# Side-chain replacements in an antibody Fv modelled against a Bacillales PTS sugar transporter

Target, a PTS sugar transporter from Bacillales (possibly a single domain): MVLNKSLAKVVVEINETANKFQSSIVIKTDDKTIDAKSILGLTYTVLNSQSFQVEIHGEDEEGAKRAMSHVFWKNNLPIELV

Starting Fv, with heavy (HC) and light (LC) chains each numbered sequentially: VH: DVQLQESGPSLVKPSQTLSLTCSVTGDIRRAVENSWIRKFPGNRLEYMGYVTNSGKTYYNPSLKSRISITRDTSKNQYYLDLNSVTTEDTATYYCANNYLQYWGQGTLVTVSA VL: DIVLTQSPATLSVTPGNSVSLSCRASQSIEEHLHWYQQKSHESPRLLIKFVKILESGIPSRFSGSGSGTDFTLSINSVETEDFGMYFCQQNYDELPTFGGGTKLEIK

In silico complex, binder last:
Amino acid sequence: MVLNKSLAKVVVEINETANKFQSSIVIKTDDKTIDAKSILGLTYTVLNSQSFQVEIHGEDEEGAKRAMSHVFWKNNLPIELV
Amino acid sequence: DVQLQESGPSLVKPSQTLSLTCSVTGDIRRAVENSWIRKFPGNRLEYMGYVTNSGKTYYNPSLKSRISITRDTSKNQYYLDLNSVTTEDTATYYCANNYLQYWGQGTLVTVSA
Amino acid sequence: DIVLTQSPATLSVTPGNSVSLSCRASQSIEEHLHWYQQKSHESPRLLIKFVKILESGIPSRFSGSGSGTDFTLSINSVETEDFGMYFCQQNYDELPTFGGGTKLEIK
């Protein structure tokens, strides 16, 4: 798989955002479930999917939900919080 | 791209319910949350609330007792109901998607006896 | 509510000259500041999101800067199609709010 420069920045930004929170942050697509705190899993998912369901649970989950929604929108990626 | 269009009456009497429909077309797979915004005479914009694809809602606290936003997923339509209107609710009403990225053309609603 | 204060209220400019529009927030909103243009009889159009990210199709003469509480929209070499209203908008907290707008008009 070929990771271009702008996509690498998107993956890093999503990963860095996710790692700011104690909550678990899981991204689900049609064929995969990955941990947003894992850079390799996130790279594969962003390369191969057009829609994302994100599940967030933890004591800081409300802040995490807002931050994840905004970083996806910032990078022109649709998101559904489940 | 997502396209939005508002529809509904242009004149509503005080104390009645203002009801508007937002119809969404285009690349609807990328559409997220449907929002309602109004612009008063004098160019003041006010965010009214949203509904998400899963049905979660949020309402501006200033409107919370009077507002309802609902949806019909089979028609890709979203509905604004604002109860007990007064002349102060006269405004241009817009629907929008994707954190206010895509907007409808707007519809002027006048509240007058 | 987070209050956004835009200045000036009206800005008169000759086409070809450059302008800057100010938006100031009542508290830090980090980078959750977005800019819209609204021409007469049109709906608002998103120009810039997250302070400085241009939307697709927006000319590069538009740019944004700032963080925290002070933000600027800059238009380099204003063109005749740029005249209209400009609004800033924040979504840092759950209730989005808008500035009062700056009218950009021909001098």
């Amino acid at each position: 798989m070929v990771l271009n420069k702008s996509l690498a920045k998107v993956v890093v930004e999503i990963n860095e955002t996710a790692n700011k929170f104690q909550s678990s942050i899981v991204i689900k697509t049609d064929d995969k479930t990955i941990d947003a705190k894992s850079i390799l899993g996130l790279t594969y998912t962003v390369l191969n999917s057009q829609s994302f369901q994100v599940e967030i649970h933890g004591e800081d989950e409300e802040g995490a939900k807002r931050a994840m929604s905004h970083v996806f929108w910032k990078n022109n990626l649709p998101i559904e919080l489940v | 791209d997502v396209q939005l269009q508002e529809s509904g009456p242009s004149l509503v009497k005080p104390s009645q319910t203002l009801s508007l429909t937002c119809s969404v077309t285009g690349d609807i797979r990328r559409a997220v949350e449907n929002s309602w915004i109004r612009k008063f005479p004098g160019n003041r914009l006010e965010y009214m609330g949203y509904v998400t694809n899963s049905g979660k809602t949020y309402y501006n606290p200033s409107l919370k007792s009077r507002i309802s936003i609902t949806r019909d997923t089979s028609k890709n339509q979203y509905y604004l109901d604002l109860n007990s209107v007064t002349t102060e609710d006269t405004a241009t009403y817009y629907c929008a998607n994707n954190y206010l990225q895509y907007w409808g053309q707007g519809t002027l609603v006048t509240v007058s006896a | 509510d987070i209050v956004l204060t835009q200045s000036p209220a009206t800005l008169s400019v000759t086409p070809g000259n450059s302008v800057s529009l100010s938006c100031r927030a009542s508290q830090s909103i980090e980078e959750h500041l977005h800019w819209y243009q609204q021409k007469s009889h049109e709906s608002p159009r998103l120009l810039i999101k997250f302070v400085k990210i241009l939307e697709s199709g927006i000319p590069s003469r538009f740019s944004g800067s700032g963080s925290g509480t002070d933000f600027t929209l800059s238009i380099n070499s204003v063109e005749t199609e740029d005249f209209g209203m400009y609004f800033c908008q924040q979504n840092y907290d759950e209730l989005p709010t808008f500035g009062g707008g700056t009218k950009l008009e021909i001098k």

All structures and binding changes described here were predicted by computation, and none was measured experimentally.

## 1. HC S54T, LC E31G and LC Y92R

HC Ser54 grazed target Glu80, LC Glu31 had no consistent contact, and LC Tyr92 hydrogen-bonded through its backbone to target Arg66. The candidate scored far below the starting design and could not be reliably placed. An arginine near Arg66 may have been repelled, but no replacement was tested alone.

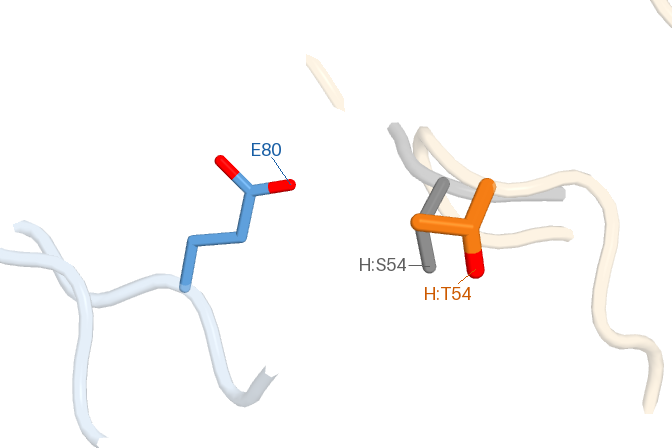
HC S54T overlaid on the earlier pose near target Glu80, with the old side chain gray, the new one orange and target residues blue. Dashes in these pictures mark polar contacts in a single prediction; some don't hold up in repeat predictions, and the text doesn't count them.

## 2. HC Y99N

HC Tyr99, in CDR-H3, rested against target Trp73. Asparagine brought a large predicted loss and left the binding mode uncertain. A small polar amide probably could not supply the broad surface that the ring had offered the tryptophan.

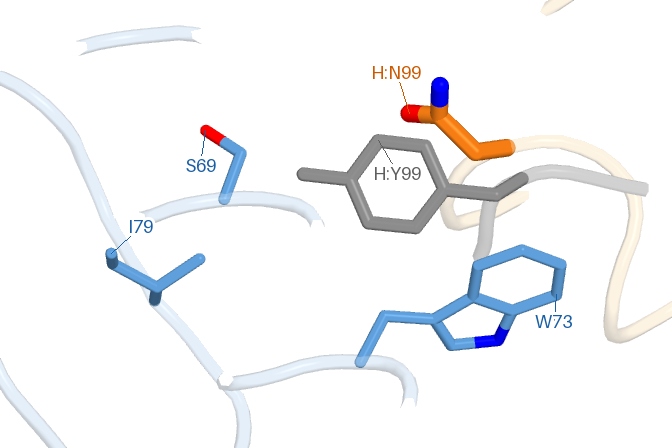
HC Y99N overlaid on the earlier pose, with target Ser69, Trp73 and Ile79.

## 3. LC N91L and LC E94D

In CDR-L3, the LC Asn91 backbone hydrogen-bonded to target Arg66, which LC Glu94 only brushed. The pair ranked much lower than the running best, without a dependable pose. Leucine may have suited this polar site poorly, although the shortened acid could also have contributed.

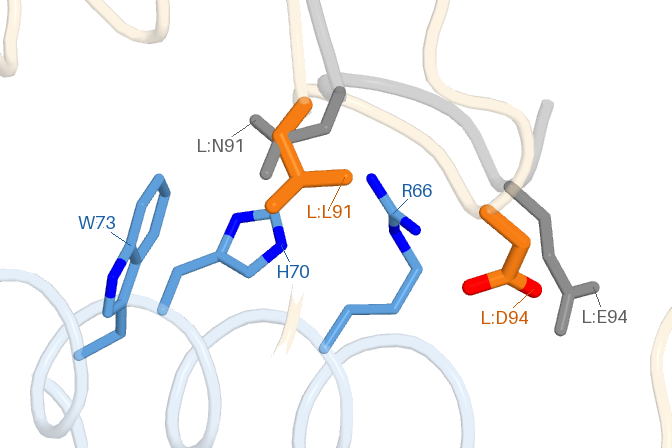
LC N91L and E94D overlaid on the earlier pose, with target Arg66, His70 and Trp73.

## 4. LC E31D and LC H34Y

In CDR-L1, LC Glu31 lacked a regular partner, whereas LC His34 lay against target Trp73. A large predicted loss followed, and no trustworthy complex emerged. The bulkier tyrosine may have crowded Trp73, but the two effects were not separated.

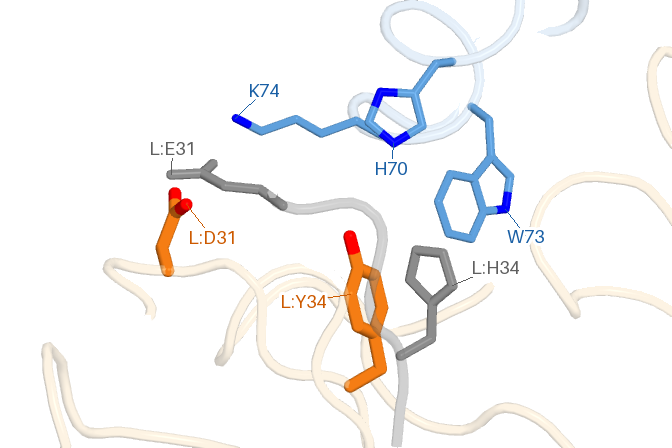
LC H34Y and E31D, with target His70, Trp73 and Lys74.

## 5. HC S54R

HC Ser54, in CDR-H2, made only marginal contact with target Glu80. The arginine candidate scored below the running best and had no well-defined pose. Although its charge complemented the glutamate, the long side chain may have been difficult to accommodate.

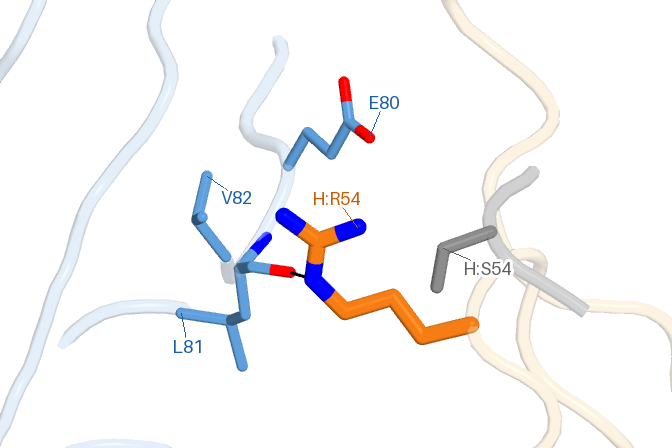
HC S54R, with target Glu80, Leu81 and Val82.

## 6. HC Y99G and LC D93Q

HC Tyr99 contacted target Trp73, and the LC Asp93 backbone hydrogen-bonded to target Arg66. This candidate ranked about level with the running best, which was retained. The pose was different, however: HC Gly99 lightly touched target Ser38, Leu40 and Gly41, and LC Gln93 had no stable partner. The tie therefore did not show that the ring was dispensable at the original site.

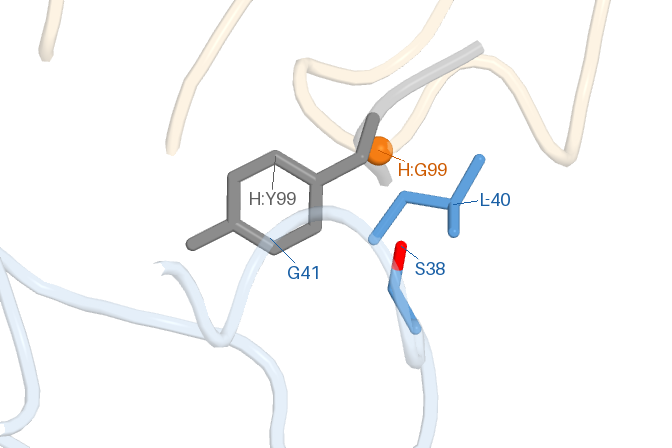
HC Y99G, with the old binder overlaid on the new pose beside target Ser38, Leu40 and Gly41.

## 7. HC S54T and LC N91Y

HC Ser54 skimmed target Glu80, while LC Asn91 formed a backbone hydrogen bond to target Arg66. The combination scored far below the running best, and its placement was unreliable. Tyrosine may have been too large at LC 91, although threonine had also appeared in candidate 1 and remained a suspect.

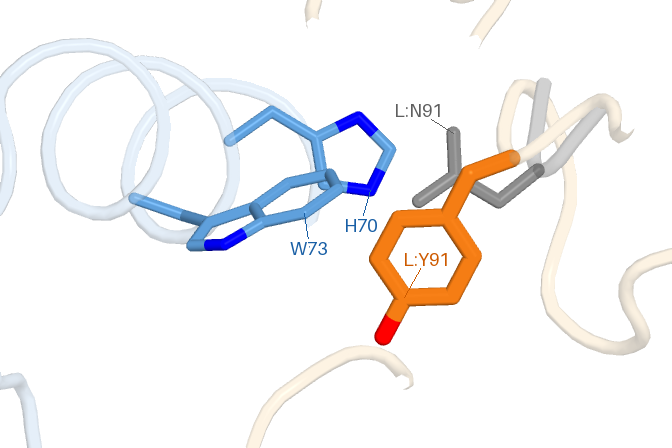
LC N91Y overlaid on the earlier pose, with target His70 and Trp73.

## 8. LC D93G

LC Asp93 engaged target Arg66 through its backbone. Glycine produced a predicted gain, and this candidate became the running best. The backbone hydrogen bond persisted, and HC Tyr99 gained contacts with target Ser69 and His70. Because the bond needed no side chain, a more flexible CDR-L3 may have let the Fv settle closer to the target helix.

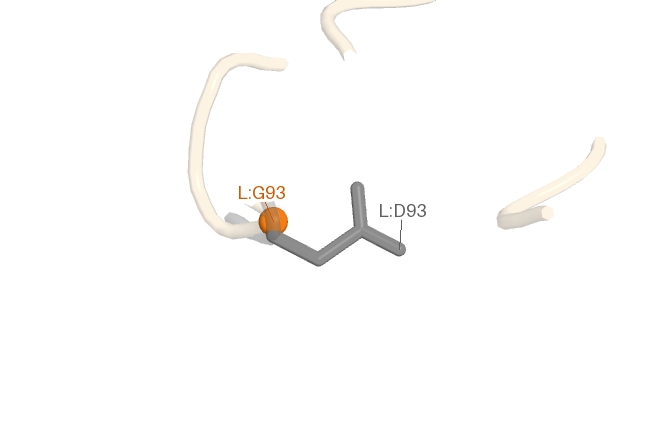
LC D93G, with the old binder overlaid on the new pose and no target residue near enough to draw.

## 9. HC R30M, LC H32L and LC E94Y

HC Arg30 leaned on target Pro78, while LC His32 and LC Glu94 lightly contacted target His70 and Arg66, respectively. The candidate ranked much lower and yielded no credible pose. Making these polar positions more hydrophobic may have removed useful polar interactions, but individual effects were unresolved.

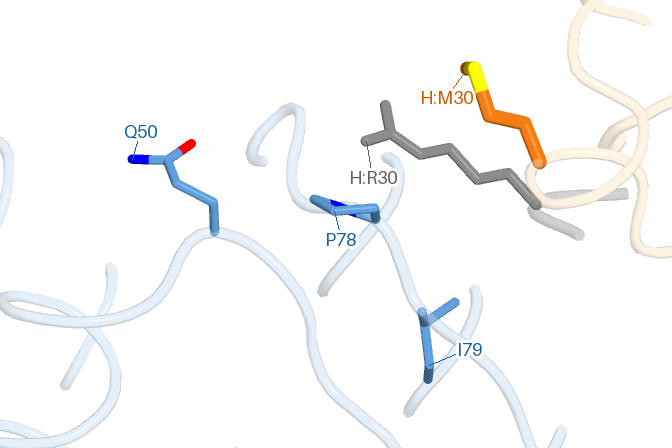
HC R30M overlaid on the earlier pose, with target Gln50, Pro78 and Ile79.

## 10. LC K49D, LC N91A and LC G93H

LC Lys49, a framework residue, lay along target Trp73 and Lys74 and hydrogen-bonded to Asn76 and the Trp73 backbone. LC Asn91 touched target His70 and, like LC Gly93, bound Arg66 through its backbone. The predicted loss was large, with no dependable placement. Aspartate lacks lysine's reach and donor group, a plausible cause, although either CDR-L3 replacement could have mattered.

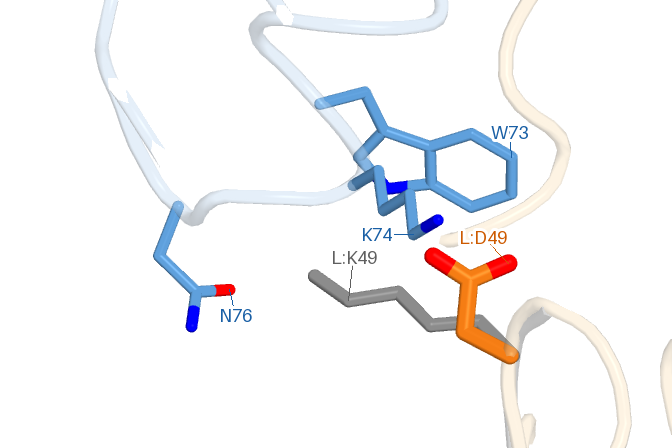
LC K49D overlaid on the earlier pose, with target Trp73, Lys74 and Asn76.

## 11. HC Y99F and LC F50L

HC Tyr99 covered target Ser69, His70 and Trp73, while LC Phe50, in CDR-L2, covered His70, Trp73 and Lys74. The candidate scored far below the running best, with an uncertain pose. Phenylalanine preserved the HC ring whereas leucine removed the LC ring, making F50L the likelier, though unproven, cause.

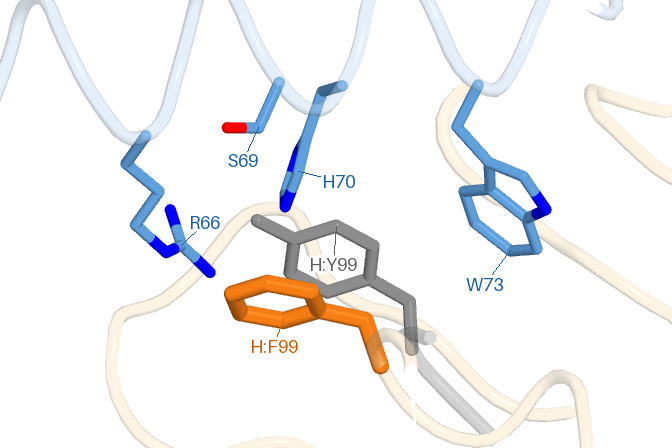
HC Y99F overlaid on the earlier pose, with target Arg66, Ser69, His70 and Trp73.

## 12. LC F50D

The LC Phe50 ring spanned target His70, Trp73 and Lys74. With aspartate there, the design ranked lower. LC Asp50 still touched His70 and Trp73 but not Lys74, and the pose shifted. HC Arg30, Val32 and Thr52 gained contacts with target Asn76, Pro78 and Glu80, respectively. Meanwhile, HC Tyr99 lost target Ser69 and His70, and HC Gln101 lost its hydrogen bond to Trp73. The LC ring apparently helped seat both chains on the helix.

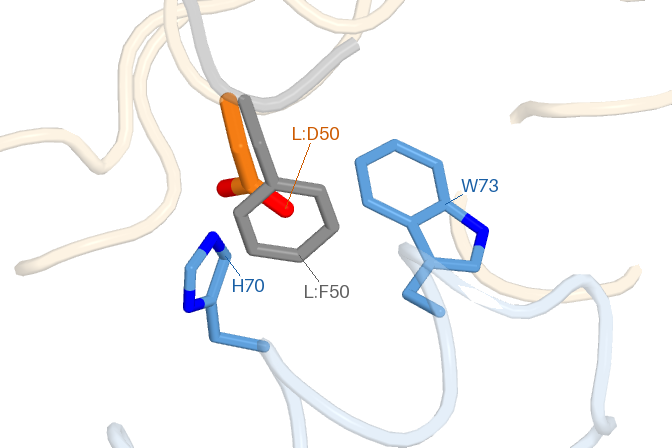
LC F50D, with the old binder overlaid on the new pose beside target His70 and Trp73.

## 13. HC Y99F, LC H34Y and LC K49I

HC Tyr99, LC His34 and LC Lys49 all contacted target Trp73. The tyrosine also met Ser69 and His70, and the lysine met Lys74 and Asn76. Replacing them gave a large predicted loss and no reliable complex. Isoleucine cannot make lysine's side-chain hydrogen bonds, and H34Y had accompanied the loss in candidate 4, so either might have been responsible.

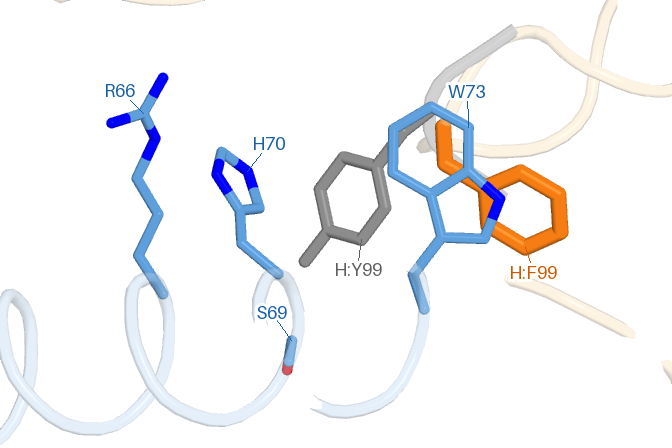
HC Y99F overlaid on the earlier pose, with target Arg66, Ser69, His70 and Trp73.

## 14. HC K56R, LC N91D and LC G93D

HC Lys56 grazed target Glu62. The LC Asn91 and Gly93 backbones bonded to target Arg66, and Asn91 also touched His70. This candidate scored below the running best. HC Arg56 settled against Glu62 and LC Asp91 hydrogen-bonded to His70, but LC residues 91 to 93 lost their backbone bonds to Arg66, and HC Arg30 left target Pro78. Undoing the glycine of candidate 8 probably contributed.

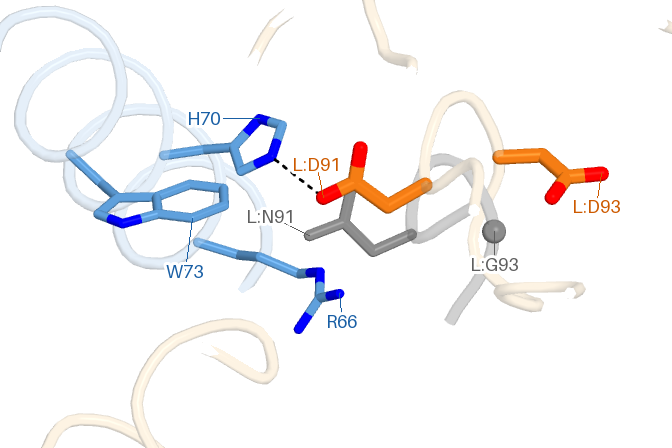
LC N91D and G93D, with target Arg66, His70 and Trp73.

## 15. HC Y99V

HC Tyr99 lay across target Ser69, His70 and Trp73. Valine ranked far lower, and the Fv could not be placed with confidence. Together with the asparagine result, this suggested that the site needed a broad ring and that hydrophobicity alone was insufficient.

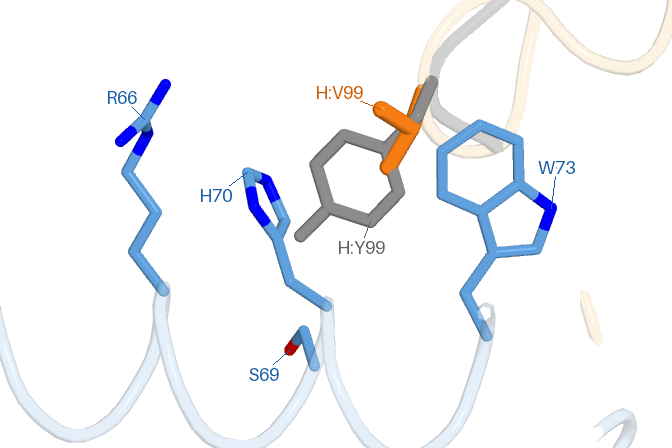
HC Y99V overlaid on the earlier pose, with target Arg66, Ser69, His70 and Trp73.

## 16. HC R29K and LC N91D

HC Arg29, in CDR-H1, brushed target Ile79 and Glu80, while LC Asn91 touched target His70 and bonded through its backbone to Arg66. The pair scored above the running best and succeeded it. HC Lys29 rested against Glu80, and LC Asp91 kept the earlier contacts while adding a hydrogen bond to His70. HC Val32 and Asn53 reached target Leu81, and HC Ser54 hydrogen-bonded to Glu62, although LC Tyr92 lost its bond to Arg66. An asparagine-sized acid plausibly suited the neighboring histidine and arginine, but neither replacement was isolated.

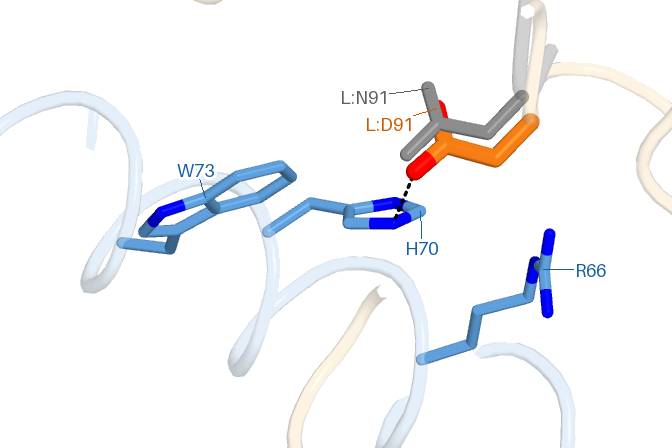
LC N91D, with target Arg66, His70 and Trp73.

## 17. HC A31S, HC Y99F and LC E31D

HC Ala31 had no consistent contact. HC Tyr99 lay against target Ser69, His70 and Trp73 and hydrogen-bonded to Ser69, and LC Glu31 by now formed a salt bridge with target Lys74. The result was a predicted gain, and all three replacements were retained. HC Ser31 remained unengaged and LC Asp31 preserved the salt bridge. HC Phe99 gave up the hydrogen bond but extended its contacts to target Arg66, which gained a salt bridge with HC Glu33 and lost its bond to LC Gly93.

Removing the hydroxyl may have let Arg66 rearrange, although no single replacement could be credited. The earlier losses involving Y99F or E31D more likely reflected their accompanying replacements.

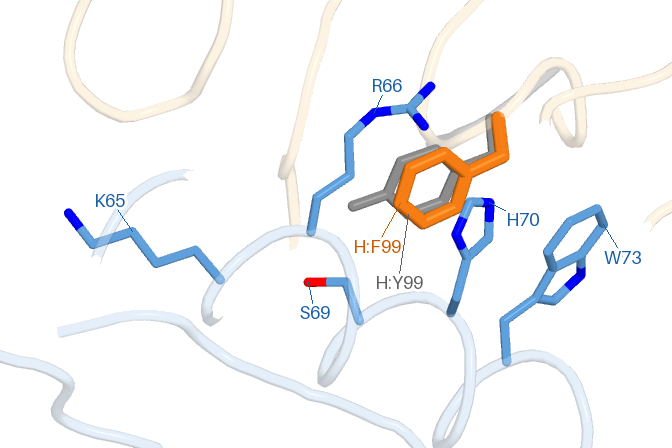
HC Y99F, with target Lys65, Arg66, Ser69, His70 and Trp73.

## Final design and predicted preferences of the target

Candidate 17 was the overall best, scoring far above the start with a confidently modelled interface. It carried HC R29K, A31S and Y99F, and LC E31D, N91D and D93G.

Final sequence: VH: DVQLQESGPSLVKPSQTLSLTCSVTGDIKRSVENSWIRKFPGNRLEYMGYVTNSGKTYYNPSLKSRISITRDTSKNQYYLDLNSVTTEDTATYYCANNFLQYWGQGTLVTVSA VL: DIVLTQSPATLSVTPGNSVSLSCRASQSIEDHLHWYQQKSHESPRLLIKFVKILESGIPSRFSGSGSGTDFTLSINSVETEDFGMYFCQQDYGELPTFGGGTKLEIK

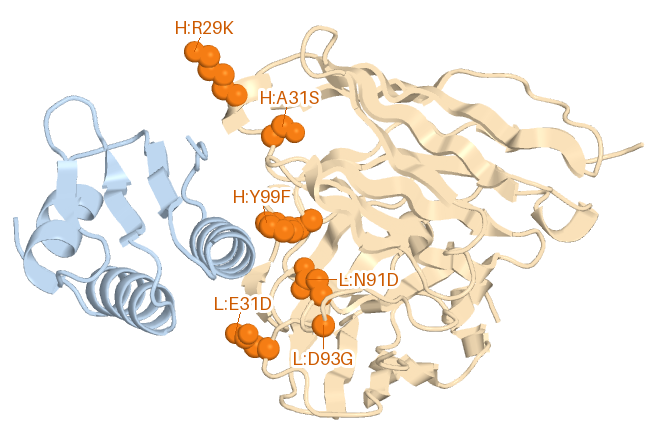
The final complex, with the target pale blue, the binder pale orange and side chains differing from the start as orange spheres.

The predictions favored aromatic rings at HC 99 and LC 50 against the target helix bearing His70 and Trp73. LC His32 met His70, while LC His34 and HC Gln101 flanked Trp73. The long LC Lys49 side chain reached Asn76 and the Trp73 backbone.

Around this core, the best model paired acids with target Arg66 (HC Glu33), His70 (LC Asp91) and Lys74 (LC Asp31). HC Tyr50 also hydrogen-bonded to Arg66, and glycine was preferred to aspartate at LC 93. HC Ser54 and Lys56 met target Glu62, while HC Lys29, Arg30, Val32 and Asn53 covered the loop containing Pro78, Glu80 and Leu81.

The predictions argued against asparagine or valine at HC 99, aspartate at LC 50 and arginine at HC 54. On weaker evidence, drawn only from combined replacements, they also disfavored tyrosine at LC 34, loss of LC Lys49, and nonpolar or bulky residues at LC 91.